# Nanobody design against a Streptomycetaceae DUF4913 domain-containing protein

The starting nanobody lay across two helical segments of its target, a DUF4913 domain-containing protein from Streptomycetaceae. All structures and changes in binding described here were computed, not measured.

Target sequence: MEEVLAVHRLLAQWAGFVAGVEDGYCWCAPEYHNDMACRDGLAEVWSALPAEPAAALRPVLDRWDARFRAATVPWPGHEEDVRWWRGRIPRLLEAEPGEPLSRGWPHGWDMMPFPRPDGVRVER

Starting design: QVQLQESGGGLVQAGGSLRLSCAGSGRGYSIEDRAWFRQAPGKEREFVSSILEELEIIVYRDSVKGRFTIARDNAANAVYLQMNSLKPEDTAVYYCAAFDLPSEGDYWGQGTQVTVSS

Backbone model:
């Protein structure tokens, strides 16, 4: 029972984060990685769900996971984590008008160990 | 502090309908998301349905799909559970829960009894 409500809270956090990524992620790379903590928590709590609520909630999780995959691209050269979502970067990053880019990256993403991939766009 | 008040329970014959209401008050956060649980005597409380309004997510347990409908009335700060084609196995105390992402978890109402006679 407590697990069912915890999963609902984490799904709401995940869905809100995914929707924000779809619209153009506007925070720095460290914040992006912190924002994914709700999906880590989902994976942990999910194993404790009773079978029936797990079956009822699974299509919701699958839908938002699919949206996240569509809104992101794989991290270049990154070793796969069992937490597959942590190996993804947004397709669309927001920057301020006129902001100079560093190796294609907006401010807060310039610490990335590679230039901005072709699959990642910056909207000004 | 958030408070939840369930209403609309009662005694009904199999095949009948009831509409439960979950009214919220005392907002500390926007509590738009609600879930219904139920508990029959001697059984554990079980999930029935939920609505995450802003995200347009609605979930039903399999045994109530097509018979129960959850909906929100924003003006009344209330969530309703329309229960149609009721069966004796739907007999339980129905609880409304509200949840808030950063808070100390869950807010629960006192429950409303639904009794379905054959």
């Amino acid at each position: 029972m407590e697990e069912v409500l915890a999963v609902h809270r984490l799904l709401a956090q995940w869905a809100g984060f995914v929707a924000g990524v779809e619209d153009g992620y506007c925070w720095c790379a460290p914040e992006y990685h912190n924002d994914m903590a709700c999906r880590d928590g989902l994976a942990e709590v999910w194993s404790a769900l009773p079978a029936e609520p797990a079956a009822a909630l699974r299509p919701v999780l699958d839908r938002w996971d699919a949206r996240f995959r569509a809104a992101t691209v794989p991290w270049p050269g990154h070793e796969e984590d069992v937490r597959w979502w942590r190996g993804r970067i947004p397709r669309l990053l927001e920057a301020e008008p006129g902001e100079p880019l560093s190796r294609g990256w907006p401010h807060g993403w310039d610490m990335m160990p590679f230039p901005r991939p072709d699959g990642v766009r910056v909207e000004r | 502090q958030v408070q939840l008040q369930e209403s609309g329970g009662g005694l009904v014959q199999a095949g009948g309908s009831l509409r439960l209401s979950c009214a919220g008050s005392g907002r500390g956060y926007s509590i738009e998301d609600r879930a219904w649980f139920r508990q029959a005597p001697g059984k554990e409380r079980e999930f029935v349905s939920s609505i995450l309004e802003e995200l347009e997510i609605i979930v039903y347990r399999d045994s109530v799909k097509g018979r129960f409908t959850i909906a929100r009335d924003n003006a009344a700060n209330a969530v309703y559970l329309q229960m149609n084609s009721l069966k004796p196995e739907d007999t339980a105390v129905y609880y409304c829960a509200a949840f808030d992402l950063p808070s100390e978890g869950d807010y629960w109402g006192q429950g409303t009894q639904v009794t379905v006679s054959s």

Numbering runs sequentially along each chain, without an antibody scheme. Framework residues Phe37, Arg45, Phe47 and Trp108 covered the target's N-terminal end, and framework Arg61 formed a salt bridge with target Glu52. In CDR2, Ser50 hydrogen-bonded to target His8, while Ile57 and Val59 rested on the other helical segment. CDR3 met target Leu5, His8 and Arg9. This design was the first reference.

## Ile57Leu, Val59Ile, Phe99Val and Leu101Tyr

Together, these mutations seemed to leave predicted affinity far lower. In the reference, the two CDR2 residues had touched target Ala56, Leu57, Val60 and Trp64, and both CDR3 residues had reached target Arg9. The mutant could not be placed reliably, so its contacts offered no explanation.

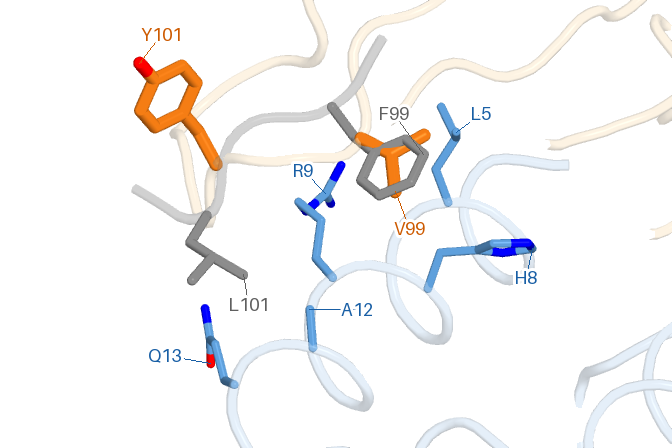
Phe99Val and Leu101Tyr near target Leu5, His8 and Arg9, with old side chains gray, new ones orange and target residues blue. The close-ups each come from a single predicted structure, whose polar contacts are dashed; the text goes by what most predictions agree on, which may be fewer bonds.

## Leu52Phe, Leu55Asp, Leu101Pro and Asp106Val

Under these mutations, modelled affinity fell sharply. The binder shifted, bringing its Phe52 against target His8, Leu57 and Val60 and its Asp55 into a salt bridge with target Arg63. In CDR3, Pro101 met target Ala12 instead of Arg9, and Val106 could not keep the salt bridge to that arginine. Binder Asp62 also approached the similarly charged target Glu52. A looser CDR3 and charge repulsion may have outweighed the new contacts.

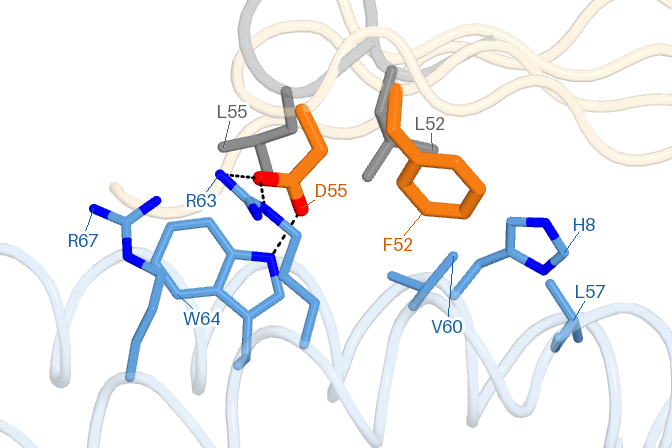
Leu55Asp and Leu52Phe near target His8, Leu57, Val60 and Arg63, with the old binder overlaid on the new pose.

## Ile57Trp

Judged against the reference, Ile57Trp conferred no clear change in predicted binding and was not kept. Isoleucine had touched target Val60 and Trp64, whereas tryptophan touched only Val60, and binder Leu52 lost target Ala12. The position apparently had room for a large ring but little use for it.

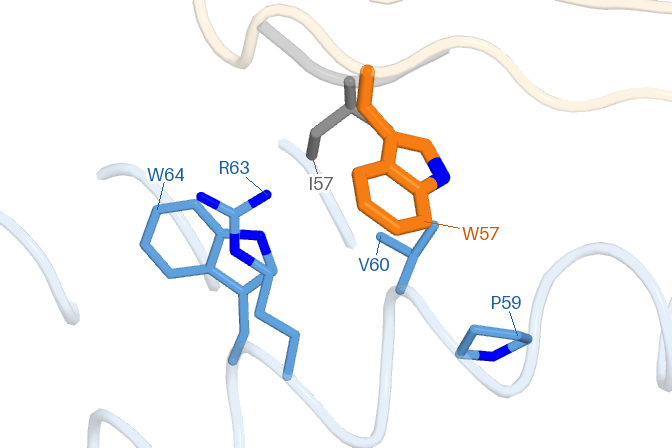
Ile57Trp beside target Val60, Arg63 and Trp64.

## Ile57Asn and Leu101Tyr

This pair appeared to leave computed affinity lower. Binder Asn57 kept target Val60 but lost Trp64, and binder Tyr101 lay on target Ala12 instead of Arg9. Binder Leu55 gained packing and a backbone hydrogen bond to target Arg63, evidently without compensating. Neither mutation could be blamed separately.

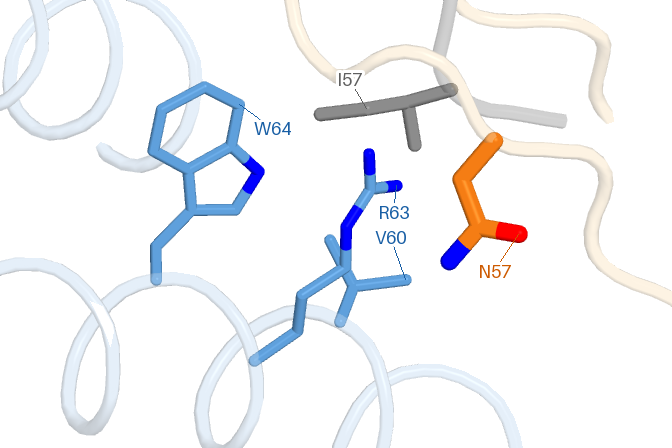
Ile57Asn beside target Val60, Arg63 and Trp64.

## Leu52Ile and Phe99Tyr

With these two mutations, predicted affinity moved downward. Binder position 52 traded target Ala12 for His8. Binder Tyr99 lay on target Leu5 and Ala6, giving up the phenylalanine's contacts with His8 and Arg9. Target Arg9 now paired with binder Asp33 and Glu54 instead of Asp106. The added hydroxyl may have fitted poorly, although the branched isoleucine could also have driven the rearrangement.

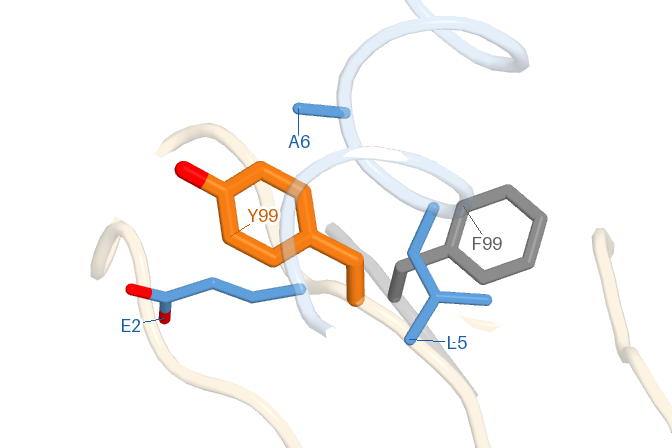
Phe99Tyr near target Glu2, Leu5 and Ala6, with the old binder overlaid on the new pose.

## Ser50Tyr

Relative to the reference, Ser50Tyr greatly diminished modelled binding. The serine had sat against target His8 and hydrogen-bonded to it, and the mutant had no dependable binding orientation. A phenol ring probably needed more room than this close approach allowed.

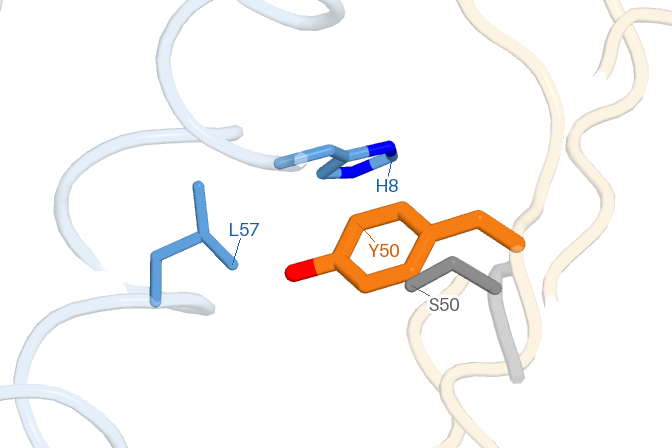
Ser50Tyr with target His8 and Leu57.

## Leu52Phe

On its own, Leu52Phe seemed to leave predicted affinity higher, and the mutant became the reference. Leucine had reached only target Ala12, but phenylalanine also covered His8 and Leu11. The broad ring plausibly filled this helix surface better, outweighing the lost contact between binder Trp108 and target Met1. Its earlier companions had evidently masked the benefit.

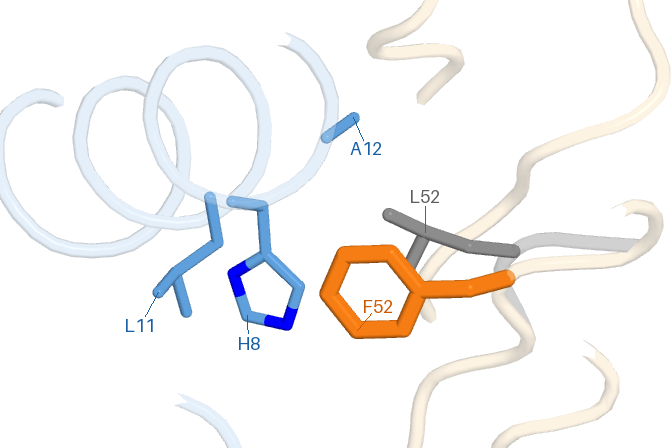
Leu52Phe with target His8, Leu11 and Ala12.

## Asp33Val

Under Asp33Val, computed affinity dropped steeply. This CDR1 aspartate had only grazed target Ala12. Valine settled onto it, while binder Phe52 left that alanine and gained target Leu57 and Val60. Binder Ser50 lost its packing against target His8, and binder Asp62 drew near the negative target Glu52. A small local gain apparently unsettled the surrounding interface.

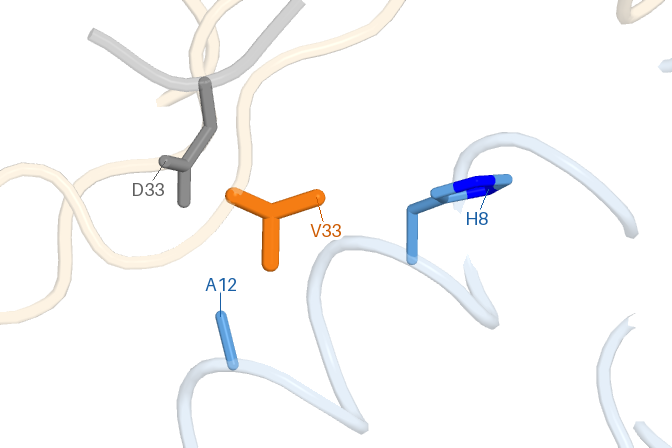
Asp33Val beside target His8 and Ala12.

## Ile57Thr and Glu104Asp

Compared with the reference, this pair conferred improved predicted binding, and both mutations were carried forward. Binder Thr57 only brushed target Val60, where isoleucine had made firm contact, and neither acid at CDR3 position 104 engaged the target steadily. The contacts did not explain the gain.

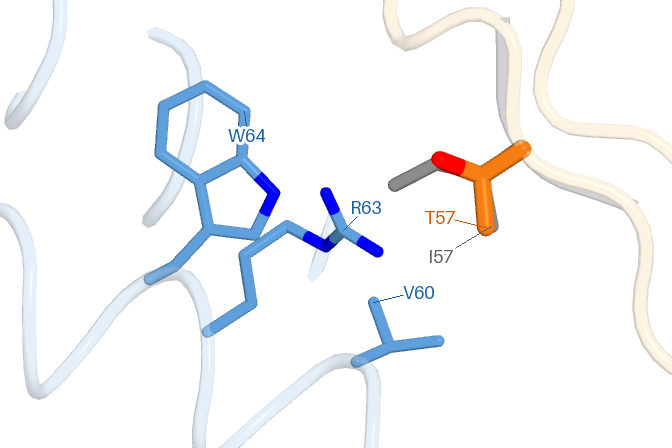
Ile57Thr beside target Val60, Arg63 and Trp64.

## Phe52Leu, Val59Thr, Ala97Ser and Leu101Val

These mutations appeared to leave expected affinity much lower, and no trustworthy pose emerged. They removed the aromatic ring at binder position 52 and put hydroxyls where binder Val59 had met target Ala56 and Leu57, and binder Ala97 had met target Leu5. Binder Leu101 had only skimmed target Arg9. Weaker hydrophobic packing was a plausible shared cause.

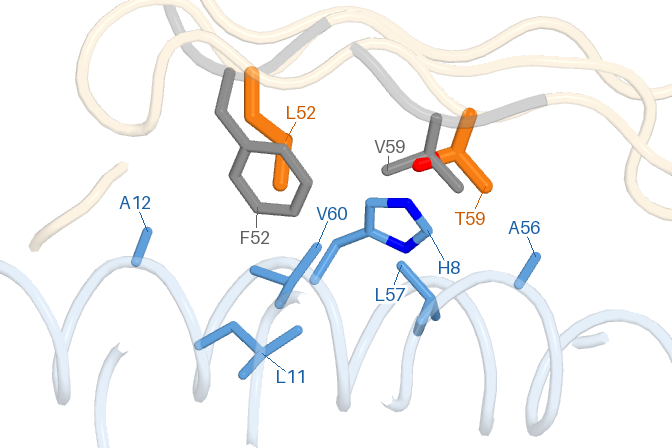
Val59Thr and Phe52Leu near target His8, Leu11, Ala56 and Leu57.

## Asp33Val, Glu54Ile, Leu55Asp and Phe99Ile

With this set, modelled affinity moved upward, and the mutant became the reference. Binder Glu54 had lacked a steady partner, but isoleucine reached target Ala15 and Trp64, a nonpolar patch suited to it. Binder position 55 moved from target Ala15 to Trp64, and binder Ile99 added target Arg9 to Leu5 and His8.

Binder Val33, costly alone, now touched target His8 rather than Ala12, suggesting that its effect depended on its neighbours. An unfavorable approach between binder Glu46 and target Glu52 also disappeared. No single mutation could take the credit.

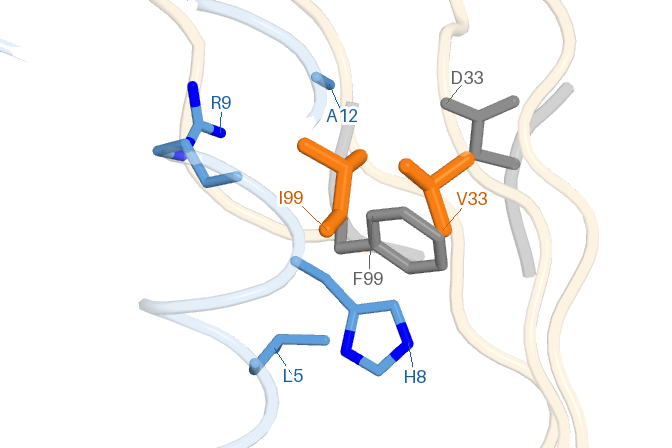
Phe99Ile and Asp33Val near target Leu5, His8, Arg9 and Ala12.

## Val33Arg, Asp55Pro, Thr57Val and Gly105Ala

Judged against the reference, this set conferred far weaker predicted binding. The mutant's placement was uncertain, leaving several possible causes. Arginine brought bulk and charge beside target His8, proline constrained CDR2 near target Trp64, and valine lacked the hydroxyl that binder Thr57 now offered target Arg63. Alanine might also have disturbed the backbone hydrogen bond between binder Gly105 and target Arg9.

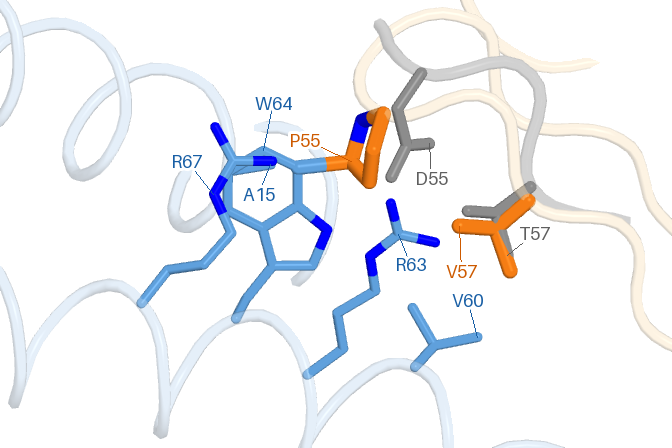
Asp55Pro and Thr57Val near target Val60, Arg63 and Trp64.

## Tyr29Phe, Arg34Val, Gly105Asp and Asp106Val

These mutations seemed to leave computed affinity about where it was, and the reference stood. Neither CDR1 position, 29 or 34, engaged the target steadily. Target Arg9 lost its hydrogen bond and salt bridge to binder positions 105 and 106, although binder Val106 kept target Leu5. New packing, including binder Asp104 against that arginine, may have compensated.

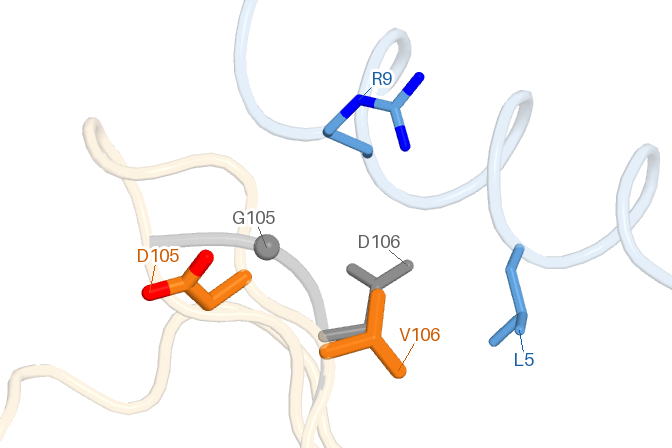
Asp106Val and Gly105Asp beside target Leu5 and Arg9.

## Phe52Leu, Asp55Asn, Asp100Tyr and Pro102Trp

Under these mutations, predicted affinity fell a long way, with no convincing fit to the target. Binder Phe52 had spanned target His8, Leu11, Leu57 and Val60, so its removal was a likely contributor. Binder Asp55 had touched target Trp64. The bulky aromatics may also have reshaped CDR3, where Asp100 had shared a backbone hydrogen bond with target Arg9.

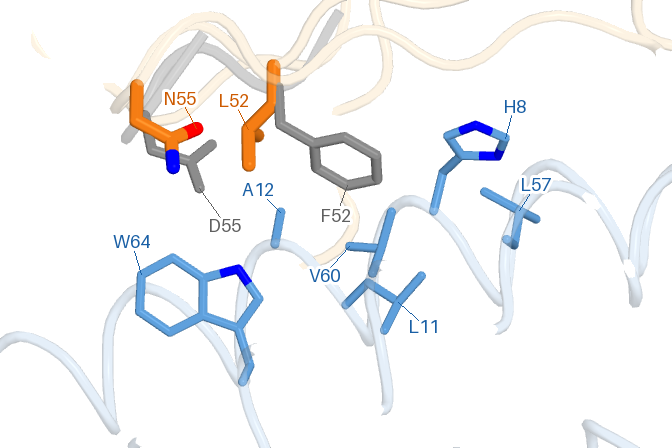
Phe52Leu and Asp55Asn near target His8, Leu11, Val60 and Trp64, with the mutant overlaid on the earlier pose.

## Leu101Ala and Pro102Ser

Against the reference, this pair made no appreciable difference to modelled binding and was not kept. Binder Leu101 had touched target Arg9, Ala12 and Gln13, whereas alanine made a backbone hydrogen bond with Gln13. Binder position 102 still had no steady partner. The leucine side chain appeared dispensable here.

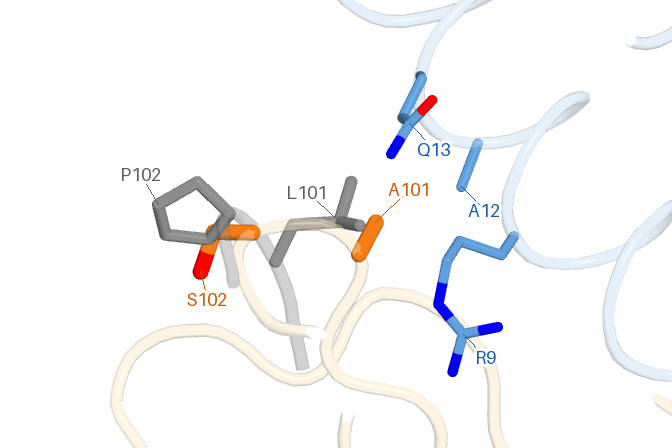
Leu101Ala and Pro102Ser near target Arg9, Ala12 and Gln13.

## The final design

The best design carried Asp33Val, Leu52Phe, Glu54Ile, Leu55Asp, Ile57Thr, Phe99Ile and Glu104Asp. Its interface was confidently modelled, and its predicted binding was far better than at the start.

Final sequence: QVQLQESGGGLVQAGGSLRLSCAGSGRGYSIEVRAWFRQAPGKEREFVSSIFEIDETIVYRDSVKGRFTIARDNAANAVYLQMNSLKPEDTAVYYCAAIDLPSDGDYWGQGTQVTVSS

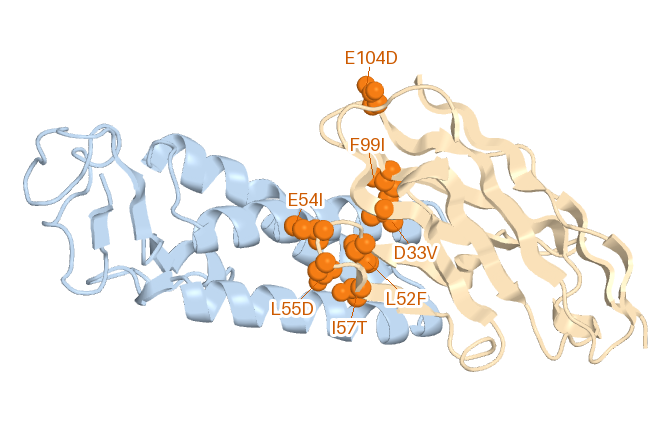
The final complex, with the target pale blue, the binder pale orange and mutated side chains as orange spheres.

## What the target wanted

The predictions most clearly favored phenylalanine at binder position 52, ultimately bridging both helical segments, and a small hydrogen-bonding serine at 50 against target His8. The framework aromatics over the target's N-terminal end and binder Arg61 against target Glu52 supported the interface but were never varied. In combination, the predictions favored branched hydrophobic side chains at binder positions 33, 54 and 99, with aspartate at 55 and threonine at 57. They also favored keeping CDR3 against target Arg9, although binder Leu101 and Asp106 were replaceable in some settings.

The predictions argued against bulk at binder position 50 and against introducing Val33 alone. Combinations that removed binder Phe52, or placed tyrosine at binder position 99 or 101, were also disfavored.